Nanobody designs against a class I SAM-dependent methyltransferase

Our target is a class I SAM-dependent methyltransferase from the Patescibacteria group: MKDQLFDKFFGLYISYLPVLTRIVDLTDGPILELGMGFSTMILDMMCCLTKRPLVSYENDRKWYEKSLVYASDFHQILLAEDWDKIDIDSTHWSVAFIDHRPALRRRVEAKRLKDNADYVILHDSEPEINKFYRYTDIYPLFKYRYDYTRCKPYTVVLSNFKKLNL

Here is the starting nanobody, numbered sequentially along its chain: EVQLVESGGGLVQPGGSLRLSCVGSGRVVSTYDIGWYRQAPGQEPEFLARISSDGTITYADSVKGRFTISRDLAKSTVYLQMDYLKPEDTAVYYCNAYSYFGSSEAWGQGTQVTVSS

Computed backbone of the complex, before any changes:
């Protein structure tokens, strides 16, 4: 009871961080983020030191507007009015972090990125909630898979390019 | 840990009404976007309604005018009032909590609604 306030602070928002930060540290190319939030701040900070190209898309206008504070010469903050129309296919990404809404779209963008992102990272990968995300539909499209299950919500890493020694 | 518990499902005749409840742990109802979804057998989950932490309400076109979302912050509960129910509303109904800060979701276990004569 006495720790409920602090449990909320670290629960849903940070369970992906050990994997995301490790992979960003292992790479030096452009980063794609689908879905803005706490991860937008962390990625901005990590990319600021070397001015590493970072592109963030958000479909919720209120969150997009709140994130405009991060716009810079290395960090593009973009509104996704239609996920089908965002240009994520013409760049080869080192890292693609996929955490956007609606939940069923995540597998669609992950599939689009299977041949042009070194690492595809998906949050909320528990088997119990797969009915909402359907990540199992796209797992066979990737050569390598790493499941991070030390904290919930789980995170999965997929790659057709890199063996996953994480 | 964010926990959500749905209740209020059951059997109702066409044209009837039900009110679903979603009780959230801690301050989830006041700090997260809370939504209702449903899944009929063999179908993908369908968004129905959302109440954002700031009180902004959104409805799917398919239920606008028949369903009403509301919340009671003192009881840590979000409600879905469903009126003029049809057989095609038969599904498992889920509440969902989404934090834009963490870009993550929590789901309840679901409550069955069956609309049949």
């Amino acid at each position: 009871m006495k720790d409920q306030l602090f449990d909320k602070f670290f629960g849903l928002y940070i369970s992906y961080l050990p994997v995301l930060t490790r992979i960003v540290d292992l790479t030096d190319g452009p980063i794609l983020e689908l879905g803005m939030g706490f991860s937008t701040m962390i990625l901005d900070m990590m990319c600021c030191l070397t001015k590493r190209p970072l592109v963030s898309y958000e479909n919720d206008r209120k969150w997009y507007e709140k994130s405009l504070v991060y716009a810079s010469d290395f960090h593009q903050i973009l509104l996704a009015e239609d996920w089908d129309k965002i240009d994520i296919d013409s760049t080869h990404w080192s890292v693609a972090f996929i955490d956007h809404r609606p939940a069923l779209r995540r597998r669609v963008e992950a599939k689009r990125l299977k041949d042009n992102a070194d690492y595809v990272i998906l949050h909320d990968s528990e088997p119990e909630i797969n009915k909402f995300y359907r990540y199992t539909d796209i797992y066979p499209l990737f050569k390598y898979r790493y499941d991070y299950t030390r904290c919930k919500p789980y995170t999965v890493v997929l790659s057709n390019f890199k063996k996953l020694n994480l | 840990e964010v926990q959500l518990v749905e209740s209020g499902g059951g059997l109702v005749q066409p044209g009837g009404s039900l009110r679903l409840s979603c009780v959230g742990s801690g301050r989830v109802v006041s700090t997260y976007d809370i939504g209702w979804y449903r899944q009929a057998p063999g179908q993908e989950p369908e968004f129905l309604a959302r109440i954002s932490s700031d009180g902004t309400i959104t409805y799917a076109d398919s239920v606008k005018g028949r369903f009403t979302i509301s919340r009671d912050l003192a009881k840590s509960t979000v409600y879905l009032q469903m009126d003029y129910l049809k057989p095609e509303d038969t599904a498992v109904y889920y509440c969902n909590a989404y934090s834009y800060f963490g870009s993550s979701e929590a789901w309840g276990q679901g409550t069955q609604v069956t609309v049949s004569s």

All the structures and effects we discuss are model predictions, untested by experiment.

We begin with D54->S in the binder's CDR2, and predicted affinity declines from the starting design, our reference. D54 forms a salt bridge with target K62, which a neutral serine cannot keep. That loss may matter, though the variant's placement is too uncertain to read contacts from.

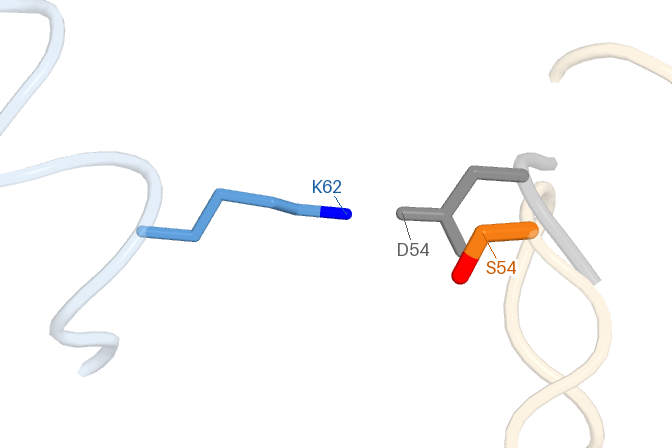
The D54->S swap beside target K62, with the old side chain gray, the new one orange and target residues blue. Here and below, any dashes link polar atoms that lie close in one sampled model; the text follows the consensus of the predictions, so the two can differ.

With R50->K/Y98->F, in CDR2 and CDR3, predicted binding appears unaffected. Lysine leaves a positive charge near target R101, and phenylalanine rests against that arginine as tyrosine does. The chemistry changes little, and we keep the reference.

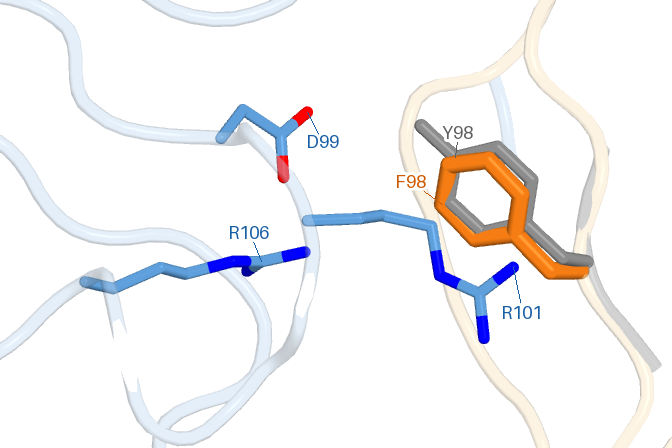
Y98->F with target D99, R101 and R106.

Next is Y32->P/D33->A in CDR1, a variant predicted to bind less strongly than the reference. Y32 lies against target L12, while D33 only grazes target R101. We remove a ring and a charge and constrain the backbone all at once, and with no reliable model of the complex we cannot separate these effects.

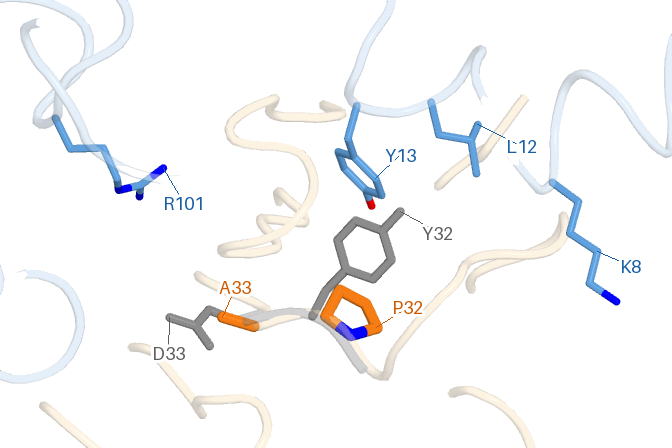
Y32->P/D33->A with target K8, L12, Y13 and R101.

If we make S104->V in CDR3, affinity will probably decrease. The serine touches target L12 and hydrogen-bonds to its backbone and to target D124. Valine is bulkier and branched, so it may crowd this spot, although its own placement is uncertain.

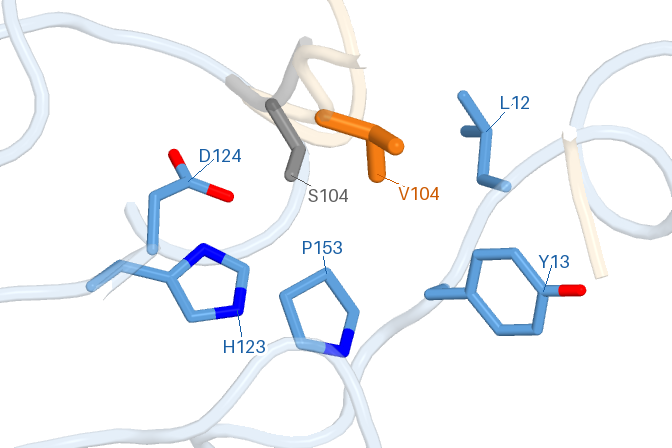
S104->V with target L12, Y13, H123, D124 and P153.

For G102->H, also in CDR3, predicted affinity shows no real departure from the reference. Like the glycine, histidine merely brushes target L12, Y13 and F38. Contacts appear elsewhere, including binder W107 against target Y133, but bring no evident benefit.

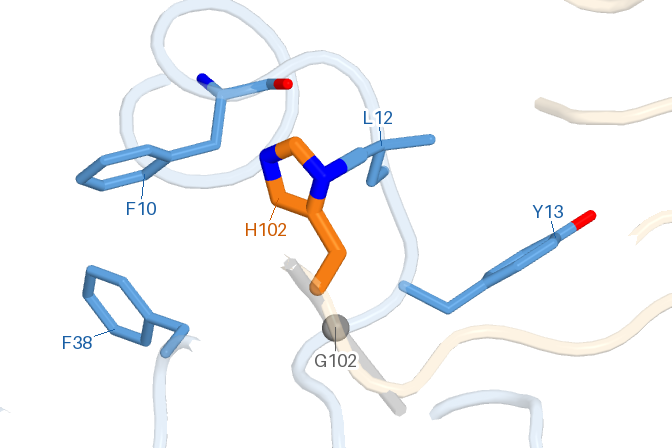
G102->H with target F10, L12, Y13 and F38.

In the presence of Y98->M, modelled binding appears unchanged. The flexible methionine keeps the contact with target R101 and also reaches target W63, while binder Y100 picks up target K66. So the ring seems dispensable, but we stay with the reference.

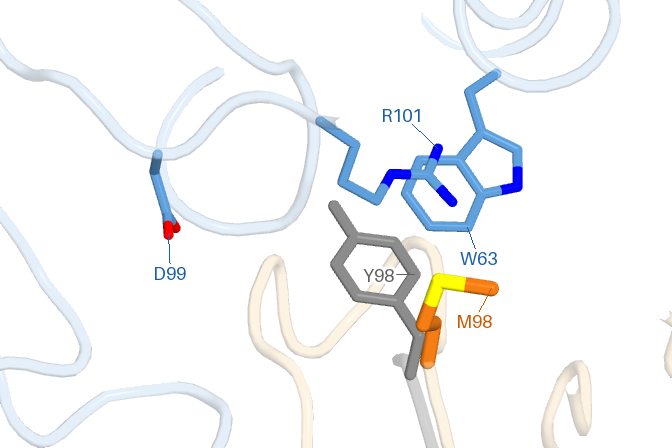
Y98->M with target W63, D99 and R101.

Now take Y98->A, which is predicted to bind more strongly than the reference. Where tyrosine leans on target R101, alanine hardly reaches it or target W63. Binder S103 gains a hydrogen bond to target H123, Y100 meets target K66, and D33 approaches the like-charged target D60. Removing bulk plausibly lets the surrounding loops settle. This becomes our reference.

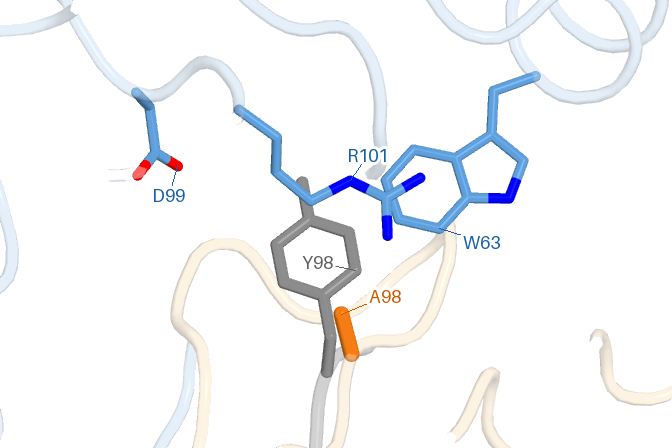
Y98->A with target W63, D99 and R101.

With D54->E, affinity will probably stay put. Glutamate is longer but preserves the salt bridge to target K62. Set beside the serine result, this suggests that charge matters more than exact reach. We keep aspartate.

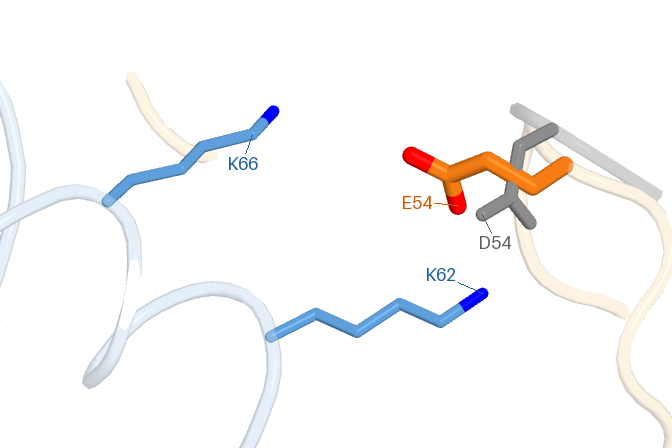
D54->E with target K62 and K66.

For F101->L in CDR3, the affinity prediction is level with the reference. The phenylalanine now only skims target F9 and F38, whereas leucine sits against target Y13 and F38. Either hydrophobic side chain seems acceptable, and phenylalanine stays.

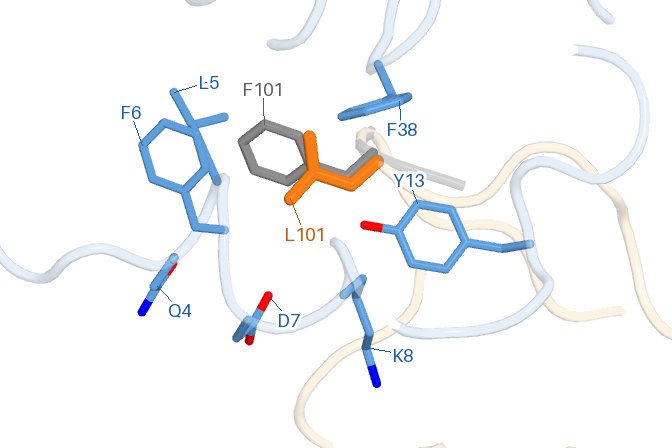
F101->L amid target residues including Y13 and F38.

When we introduce G102->W, predicted binding appears diminished. Glycine scarcely meets target Y13, while tryptophan presses against target Y13, I14 and F38. But the binder shifts, and its Y100 trades target M36 and G37 for D60 and R101. So large a side chain may fit only by displacing the loop.

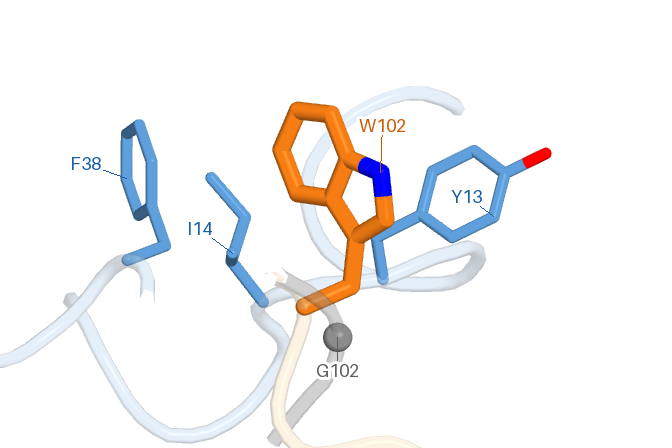
G102->W with target Y13, I14 and F38.

The S104->G variant is expected to bind more strongly than the reference. Here serine lies against target Y13 and P153, and glycine makes only glancing contacts. Next door, binder E105 gains a salt bridge with target R106 and a backbone hydrogen bond to target D124, despite nearing that residue's negative charge. Given the valine result, we can infer that the loop needs room or flexibility here. We carry G104 forward alongside A98.

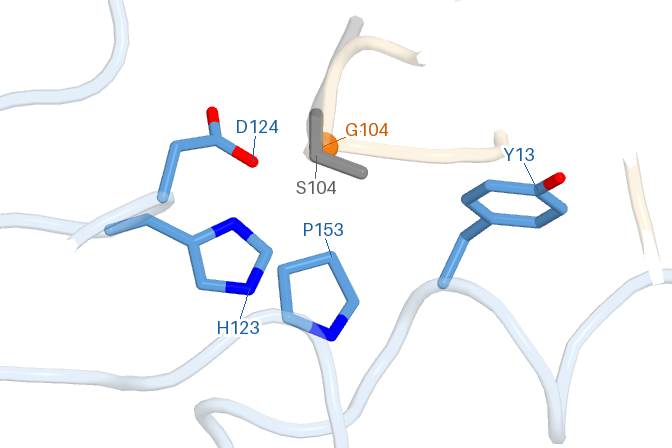
S104->G with target Y13, H123, D124 and P153.

Should we make D33->G, affinity will probably fall sharply. In the current reference, D33 forms a salt bridge with target R101 while sitting near target D60. Glycine holds no lasting contact, and binder Y100 loses its backbone hydrogen bond to target F38 and its contact with K66. The bridge seems to outweigh the repulsion and may help position CDR3.

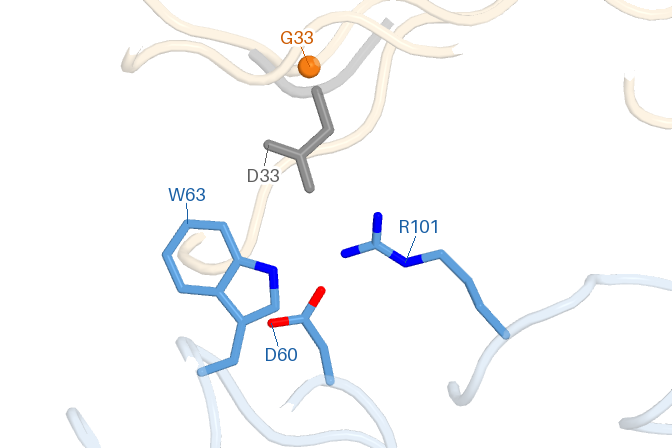
D33->G with target D60, W63 and R101.

For T56->G in CDR2, computed affinity stays about where it is. Threonine's hydrogen bond to target K62 gives way to a faint touch, and binder D33 gains contact with target W63. That hydrogen bond looks expendable, but the reference stands.

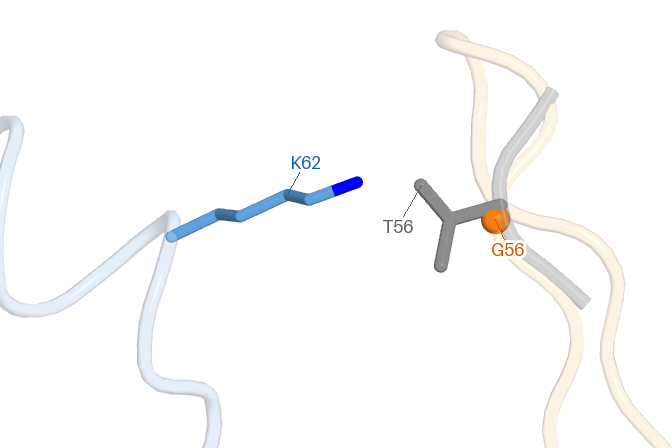
T56->G beside target K62.

With A98->Y, restoring the original residue, predicted binding appears greatly diminished. Tyrosine makes firmer contact with target R101 than alanine does, but binder D33 loses its salt bridge to that arginine, and T56 loses its hydrogen bond to target K62. Our inference is that bulk at 98 obstructs a more valuable partner for R101.

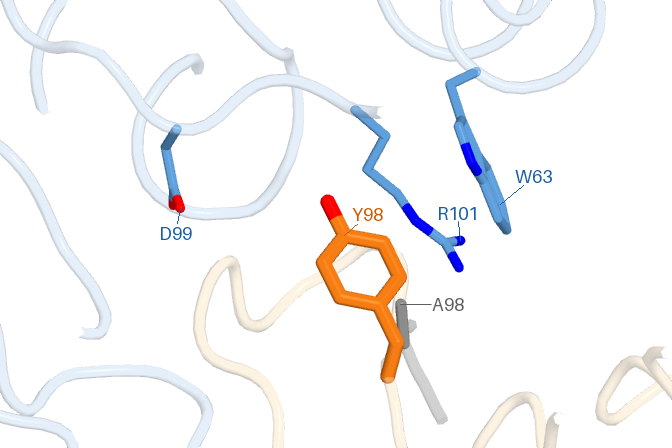
A98->Y with target W63, D99 and R101.

We turn to S52->D/G102->F, in CDR2 and CDR3, and this variant is predicted to bind more strongly than the reference. Serine has no steady partner, whereas aspartate forms a salt bridge with target K62, albeit near target D60. Phenylalanine rests on target L12 and Y13, where glycine only grazes Y13. It is less polar than histidine and smaller than tryptophan, which may suit this patch, but we cannot credit either swap alone. Both enter the reference.

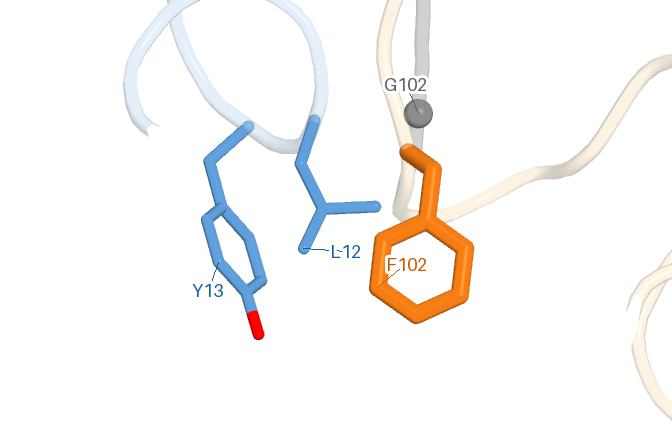
G102->F with target L12 and Y13.

In the event of D54->Y/Y100->T, affinity will probably drop a long way. Tyrosine at 54 gives up the salt bridge to target K62. Y100 nestles among target M36, G37, W63 and K66, hydrogen-bonding to S67 and the F38 backbone, and threonine retains only W63. The binder shifts, its F101 takes over some of those contacts, and the bridge from D33 to target R101 breaks. Either swap could be responsible.

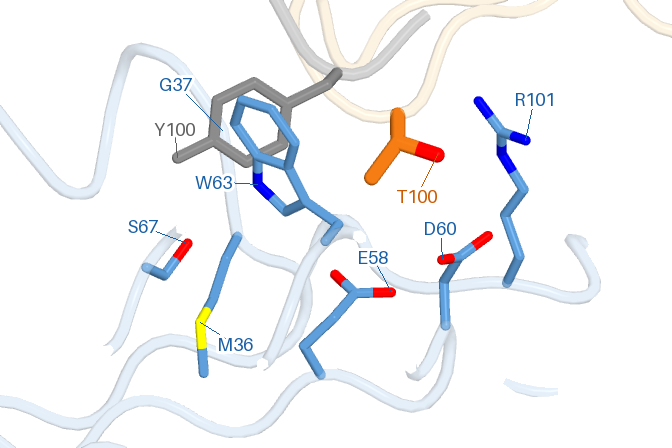
Y100->T amid target residues including M36, G37, W63 and S67.

The best design overall therefore carries S52->D/Y98->A/G102->F/S104->G. It is predicted to bind far better than the start, with moderate confidence in the modelled interface. Here is its sequence: EVQLVESGGGLVQPGGSLRLSCVGSGRVVSTYDIGWYRQAPGQEPEFLARIDSDGTITYADSVKGRFTISRDLAKSTVYLQMDYLKPEDTAVYYCNAASYFFSGEAWGQGTQVTVSS

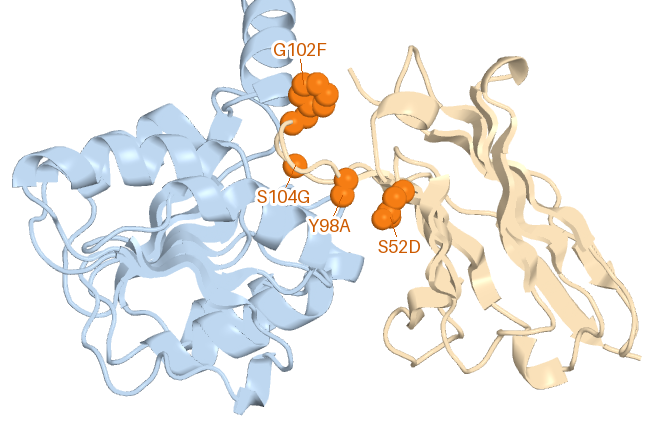
The final complex, with the target pale blue, the binder pale orange and side chains that differ from the start as orange spheres.

So what does this target want? The predictions favor acidic side chains facing its basic ones: binder D33 against target R101, aspartate or glutamate at 54 against target K62, and E105 against target R106. D52 also meets that lysine, though we see it only in combination with F102.

In CDR3, the favored arrangement has tyrosine at 100 anchored around target M36, G37 and W63, and phenylalanine or leucine at 101 by target F38. Phenylalanine at 102 covers target L12 and Y13. Alanine at 98 and glycine at 104 seem to help by letting other residues make the contacts.

The framework contributes too, although we never vary it. Binder E44 pairs with target R107 and R134, while P45, Y94 and W107 gather around target F132.

Finally, the predictions argue against removing the acids at 33 and 54, and against tyrosine at 98, tryptophan at 102 or valine at 104. On this target, a side chain that touches more can still lower predicted affinity, apparently by displacing its neighbors.